# Changing a minibinder against MlaB

The target is the MlaB component of the ABC-type transporter Mla from Aureimonas.

Target sequence: MTSPAAHLVLDGSYDLSGLVVLREDLMRAAGETVDGVLHLDMGGVGAADVGFVQLLLSLDVSLAASGRRLTATASEAVRALFERCGAPLPAVS

Starting binder: SKLEEYKKKLEIAKEIGIPPELVAYELLEKGDDEEDKKELLKYLAEEYPELIKEVKEIAKSEEARKEYLKRFAKKWKFVD

Backbone model:
Amino acid sequence: MTSPAAHLVLDGSYDLSGLVVLREDLMRAAGETVDGVLHLDMGGVGAADVGFVQLLLSLDVSLAASGRRLTATASEAVRALFERCGAPLPAVS
Amino acid sequence: SKLEEYKKKLEIAKEIGIPPELVAYELLEKGDDEEDKKELLKYLAEEYPELIKEVKEIAKSEEARKEYLKRFAKKWKFVD
């Protein structure tokens, strides 16, 4: 893969209180992703809710509007959550 | 109690711009305890009757829920 792709590792549980911090981290990572791809490693995410899905979809839309891309690696918990919400994972196959 | 946790979650959602109706839908869908669900519904009906209407719209179909998420995703922007 081309360097320097931006990379953010998410780990643990993301309830709504955790989403306040997550939002700030995502904003920072997006600011560092000038003209490439932001990759979210969510393989270690054990619990999350629909707010998590909303933030990631919003991030995906924002990056795409400036010609950047969002990709992700997801745990089974995250995959199940996106499927339950009827939302596409921000991954490129 | 679970109701107090649910109230806190809904308040945080409002604070950070996540639609509280999405959070309410998930709490009602994921709940194991019918009494907790009844208390949440009672609270919402008393304090946020318009939220119940939005939860019903989200619950109609997967397509309705996807459209709701897309609408709010466009309104909420990350700035670089």
């Amino acid at each position: 893969m081309t360097s320097p792709a931006a990379h953010l590792v998410l780990d643990g549980s993301y309830d709504l209180s955790g989403l306040v911090v997550l939002r700030e981290d995502l904003m920072r990572a997006a600011g560092e992703t000038v003209d490439g791809v932001l990759h979210l490693d969510m393989g270690g995410v054990g619990a999350a809710d629909v707010g998590f899905v909303q933030l990631l979809l919003s991030l995906d839309v924002s990056l795409a509007a400036s010609g950047r891309r969002l990709t992700a690696t997801a745990s089974e918990a995250v995959r199940a959550l996106f499927e339950r919400c009827g939302a596409p994972l921000p991954a490129v196959s | 109690s679970k109701l107090e946790e649910y109230k806190k979650k809904l308040e945080i959602a409002k604070e950070i711009g996540i639609p509280p109706e999405l959070v309410a839908y998930e709490l009602l869908e994921k709940g194991d305890d019918e009494e907790d669900k009844k208390e949440l519904l009672k609270y919402l009906a008393e304090e946020y009757p318009e939220l119940i209407k939005e939860v019903k719209e989200i619950a109609k179909s997967e397509e309705a829920r996807k459209e709701y998420l897309k609408r709010f995703a466009k309104k909420w922007k990350f700035v670089d």

Every structure and binding outcome here is a computed prediction, not a laboratory measurement.

## Y25W and E26D

With Y25W and E26D, predicted binding improves, and this mutant becomes the best design so far. The starting binder has no reliable placement on the target. Now, in its second helix, Trp25 rests against the target's Arg84 and Cys85. Asp26 forms a salt bridge with that arginine and hydrogen-bonds to the target's Val50 backbone, despite the like-charged Asp49 nearby. Either change could be responsible.

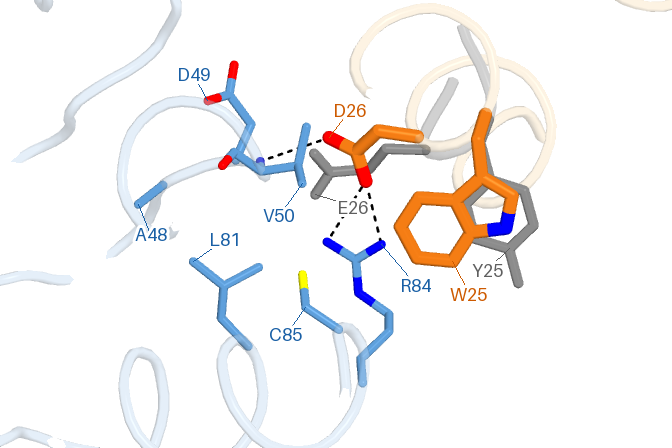
Y25W and E26D near the target's Asp49, Val50, Arg84 and Cys85, with old side chains gray, new ones orange and target residues blue. Only one of the repeated predictions is pictured each time, with dashes for its possible hydrogen bonds; the text counts only contacts that most of the models share.

## F78D

Once F78D is introduced, the modelled grip is neither tighter nor weaker, so Phe78 stays. Its ring lies against the target's Leu26, Met27, Ser58, Leu59 and Ser62, while aspartate reaches only Met27. New contacts from the binder's Phe72 and Lys75 may compensate.

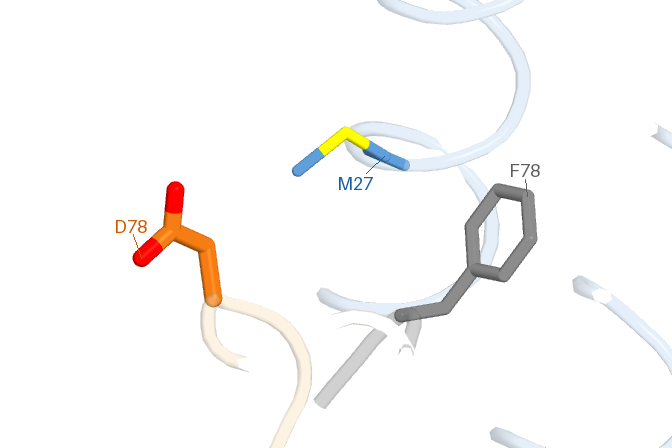
F78D beside the target's Met27, with the old binder overlaid on the new pose.

## G17E and E62K

Predicted affinity rises with G17E and E62K, and both carry forward. The binder's Glu62 touched the target's Gly86; lysine keeps that contact and adds a salt bridge to Glu83. Binder position 17 makes no lasting contact either way, so the charge pairing is the likelier explanation.

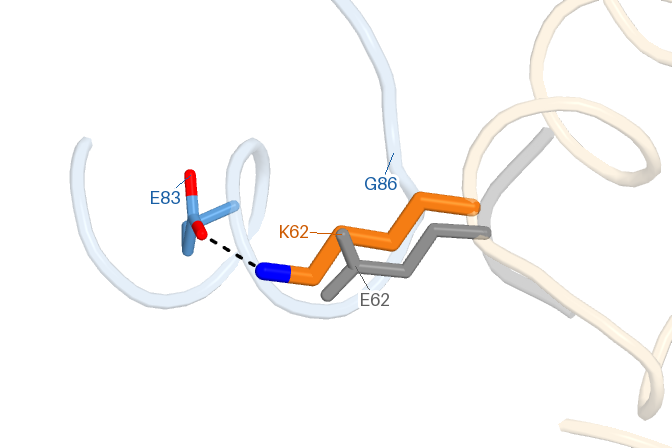
E62K with the target's Glu83 and Gly86.

## I12F and P19A

For I12F and P19A, computed binding improves, and both are kept. In the binder's first helix, Ile12 touched only the target's Leu16, whereas the larger phenylalanine also covers Ser17 and Val20. In the following loop, Pro19 leaned on the target's Gln54. Alanine, which has the backbone NH that proline lacks, hydrogen-bonds to it through the main chain, as the binder's Glu17 now does too.

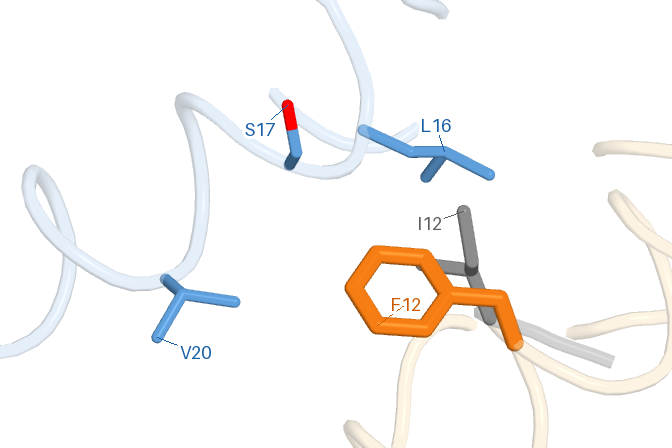
I12F with the target's Leu16, Ser17 and Val20.

## E17D and E29A

After E17D and E29A, the binder is predicted to hold about as tightly, and neither is adopted. In the best design so far, Glu17 and Glu29 form salt bridges with the target's Arg23 and Arg84, respectively. Both bridges disappear, suggesting they contribute little, while Asp17 retains the backbone bond to the target's Gln54.

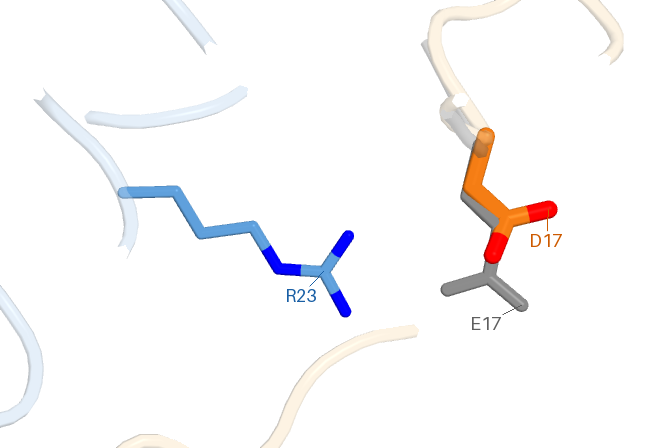
E17D beside the target's Arg23.

## F12L and K66R

Expected affinity stays level with F12L and K66R, so both are left behind. The binder's smaller Leu12 keeps the target's Leu16 and Ser17 but loses Val20. Arg66, like the lysine before it, only grazes the target around Cys85 and Gly86.

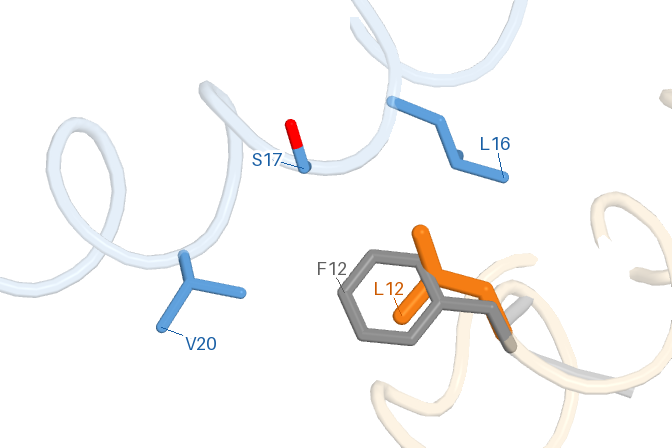
F12L with the target's Leu16, Ser17 and Val20.

## F78I

With F78I, predicted binding is essentially unaffected, and phenylalanine remains. Isoleucine preserves contact with the target's Leu26, Met27, Ser58 and Leu59, plus a backbone hydrogen bond to Ser62, but misses Leu55. This largely greasy patch apparently does not require a ring.

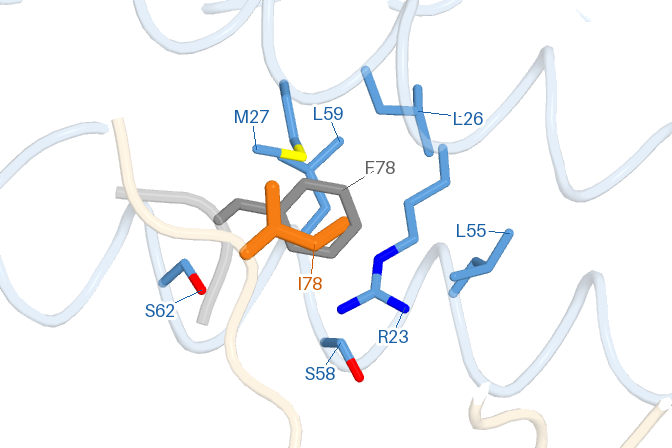
F78I among the target's Leu26, Met27, Leu55, Ser58, Leu59 and Ser62.

## D26Q and K66Y

Once D26Q and K66Y are in, the modelled hold is much the same, and neither is kept. The binder's neutral Gln26 avoids repulsion from the target's Asp49 and bonds to the Val50 backbone, but gives up the Arg84 salt bridge. Tyr66 settles against the target's Leu57, Gly86, Ala87 and Pro88, while the binder's first helix loses some contacts. Gains and losses may cancel.

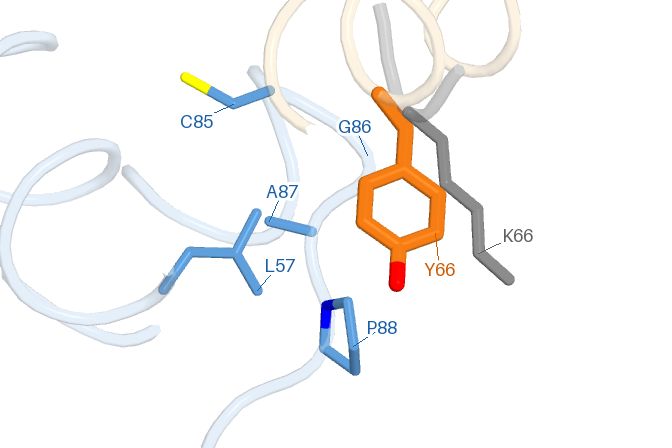
K66Y with the target's Leu57 and Cys85 through Pro88.

## D26E and W76I

Computed affinity goes up with D26E and W76I, giving a new best design so far. Restored to glutamate, binder position 26 trades the salt bridge with the target's Arg84 for contact with Asp49 and a hydrogen bond to the Val50 backbone. Ile76 keeps tryptophan's contacts with the target's Arg23 and Leu55 but drops Ser58. The binder's Val23 and Leu69 also reach the target's Leu16 and Val53, respectively, hinting at better overall seating.

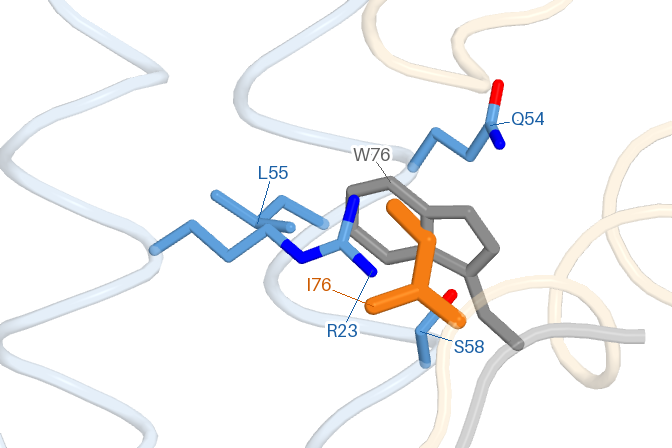
W76I with the target's Arg23, Gln54, Leu55 and Ser58.

## F12L and V23I

For F12L and V23I, predicted binding suffers, and the mutant is dropped. Both new side chains keep their predecessors' partners, but the binder's Ile18 loses the target's Leu16 and Leu19, and Ile16 loses its backbone bond to the target's Arg23. Since F12L was tolerated earlier, crowding by the larger Ile23 is a plausible but unproven cause.

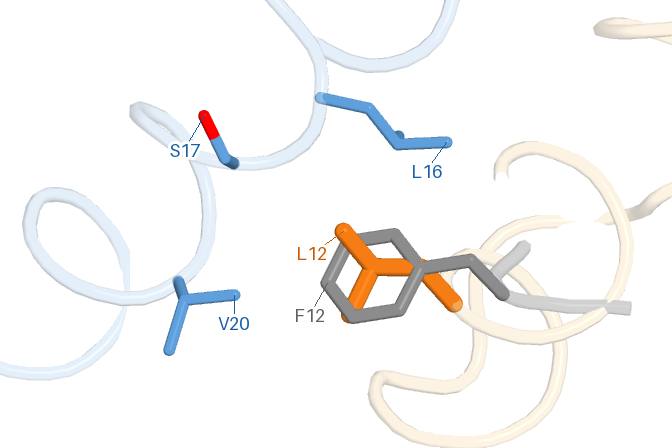
F12L beside the target's Leu16, Ser17 and Val20.

## E26R and I76M

After E26R and I76M, the binder is expected to be neither stronger nor weaker, and both are set aside. Its Arg26 turns repulsion from the target's Asp49 into a salt bridge, but sits near the positive Arg84 and loses the Val50 hydrogen bond. Between opposite charges, either sign seems a compromise. Met76 meets the same target residues as isoleucine.

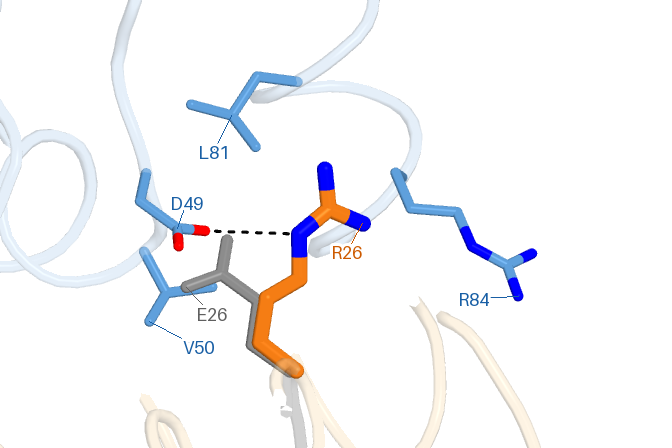
E26R among the target's Asp49, Val50, Leu81 and Arg84.

## I16V and L22V

Predicted affinity falls sharply with I16V and L22V, so neither survives. The binder's Ile16 touched the target's Leu19 and made a backbone hydrogen bond to Arg23; valine merely brushes Val20 and Arg23. Val22 still meets the target's Val50, but the binder's Glu17 loses its bond to the target's Gln54. Shortening both side chains probably loosens the fit around this loop.

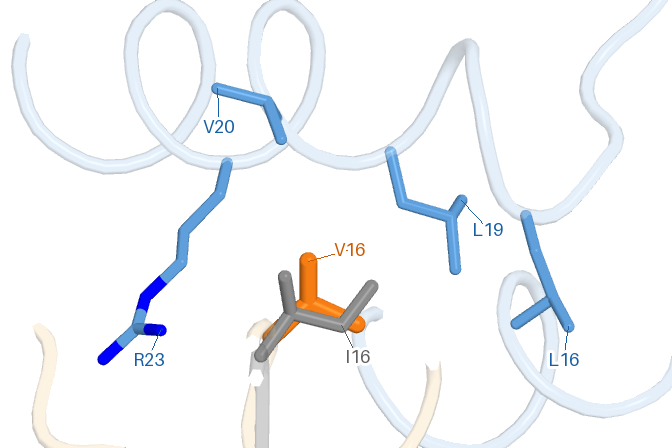
I16V with the target's Leu16, Leu19, Val20 and Arg23.

## E17G and I18P

With E17G and I18P, modelled binding suffers badly, and the pair is discarded. The binder's Ile18 nestled among the target's Leu16, Leu19, Gly51 and Gln54, while proline retains only Gly51. Gly17 loses both the salt bridge to the target's Arg23 and the backbone bond to Gln54. That bridge seemed dispensable earlier, so lost hydrophobic contact and an altered loop shape are likelier causes.

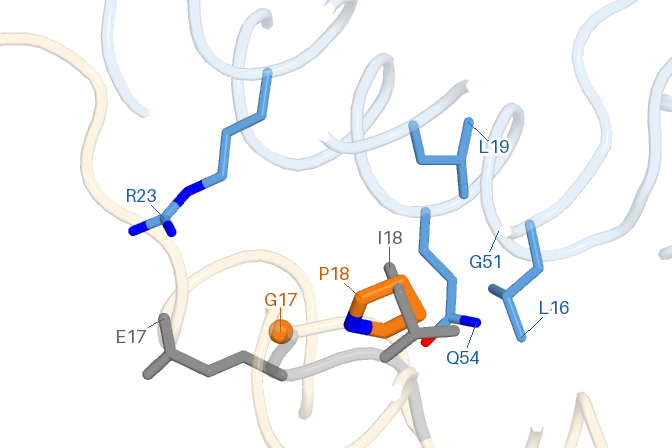
E17G and I18P with the target's Leu16, Leu19, Arg23, Gly51 and Gln54.

## E26M and F72Y

Once E26M and F72Y are introduced, the predicted grip weakens, and neither is retained. The binder's Met26 touches the target's Val50 and Arg84 but lacks glutamate's hydrogen bond. Tyr72 lies against the target's Gln54 as phenylalanine did, while the binder's Leu69 loses the target's Val53. Position 26 may prefer a polar tip, though the changes cannot be separated.

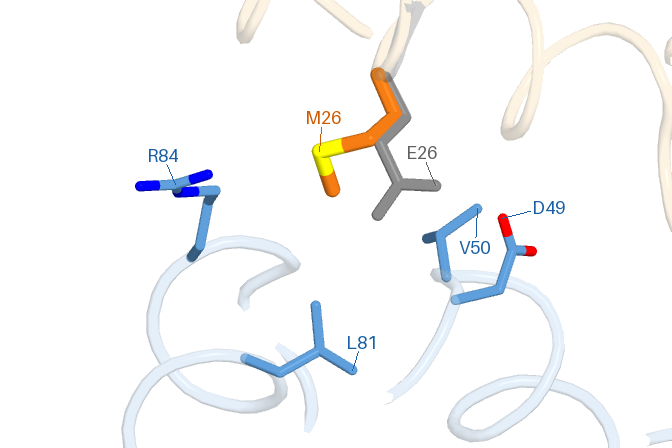
E26M among the target's Asp49, Val50, Leu81 and Arg84.

## I16L and V79F

Computed affinity holds steady with I16L and V79F, leaving the best design so far unchanged. The binder's Leu16 keeps the backbone bond to the target's Arg23 and touches the target's Leu16 instead of Leu19. Phe79 reaches the target's Ala30, Ser62, Leu63, Ser66 and Arg68, where valine had no stable contact. A wider footprint brings no evident benefit here.

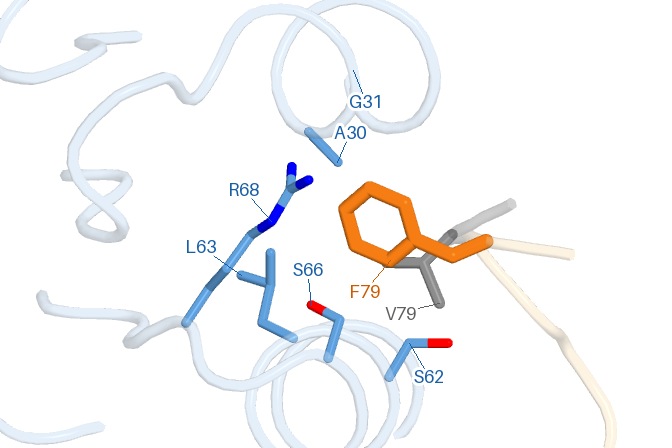
V79F with the target's Ala30, Ser62, Leu63, Ser66 and Arg68.

## K42E and I52A

For K42E and I52A, predicted binding is about the same, and neither carries forward. These positions, in the binder's third and fourth helices, make no persistent target contact before or after.

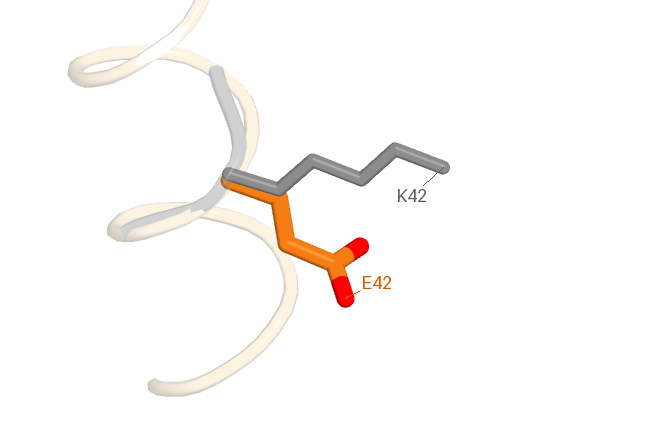
K42E, with no target residue close enough to be drawn.

## F72E

After F72E, the binder is predicted to hold more tightly and becomes the best design so far. Both side chains, in its fifth helix, rest against the target's Gln54, whose polar amide may suit glutamate better than a ring. The binder's Trp25 and Lys30 also pick up contact with the target's Cys85 and Arg84, respectively. The gain belongs to this single change, though its mechanism is uncertain.

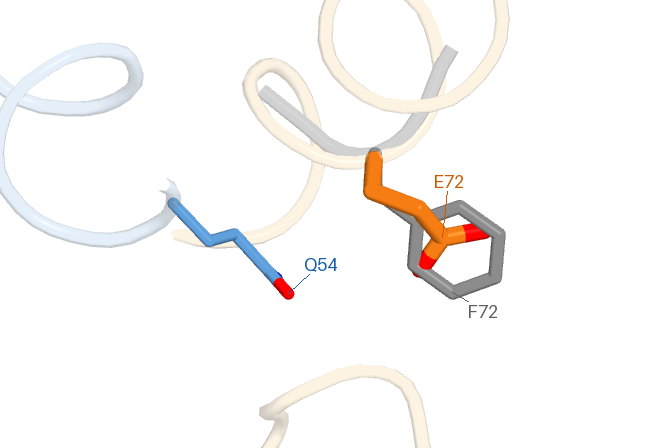
F72E beside the target's Gln54.

## E17V and K30R

Expected affinity hardly moves with E17V and K30R, so neither is taken up. The binder's Val17 loses the salt bridge to the target's Arg23 but keeps the backbone bond to Gln54, again suggesting the main chain matters more. Arg30 touches the target's Arg84 as lysine did, with like charges now close together.

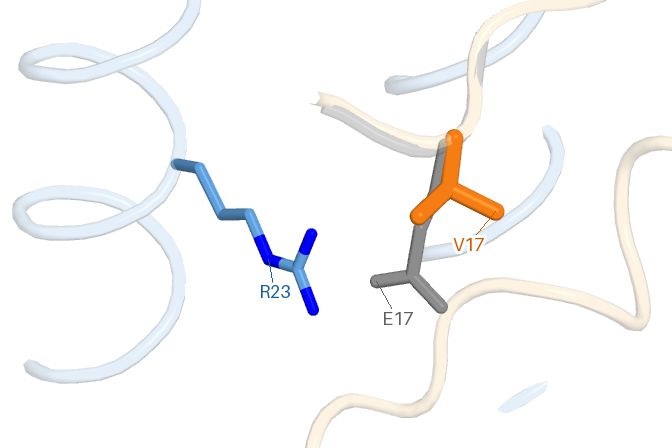
E17V beside the target's Arg23.

## What the target wants

The best design overall carries I12F, G17E, P19A, Y25W, E62K, F72E and W76I. Its modelled interface is confident, and its predicted binding is far better than the start's.

Final binder: SKLEEYKKKLEFAKEIEIAPELVAWELLEKGDDEEDKKELLKYLAEEYPELIKEVKEIAKSKEARKEYLKREAKKIKFVD

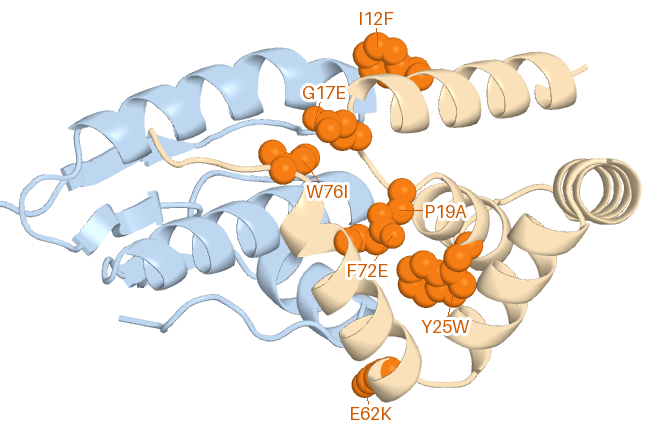
The final complex, with the target pale blue, the binder pale orange and side chains that differ from the start as orange spheres.

The predictions favor hydrophobic cover for the target's Leu16, Leu19, Val20 and Val50, supplied by the binder's Phe12, Ile16, Ile18, Leu22 and Val23. They also favor a loop whose backbone, at binder positions 17 and 19, can hydrogen-bond to the target's Gln54, with Glu72 alongside.

Around the target's Glu83, Arg84 and Cys85, the favored arrangement is a positive Lys62, an aromatic Trp25 and a polar residue at binder position 26. The binder's Leu69, Ile76 and Phe78 add hydrophobic contact along the target helix running from Val53 to Leu59, although position 78 is forgiving.

The main things to avoid are shortening binder positions 16 and 22 together and putting glycine and proline at 17 and 18. The F12L/V23I and E26M/F72Y pairs also lower predicted affinity, and extra contacts at binder positions 66 and 79 bring no clear reward.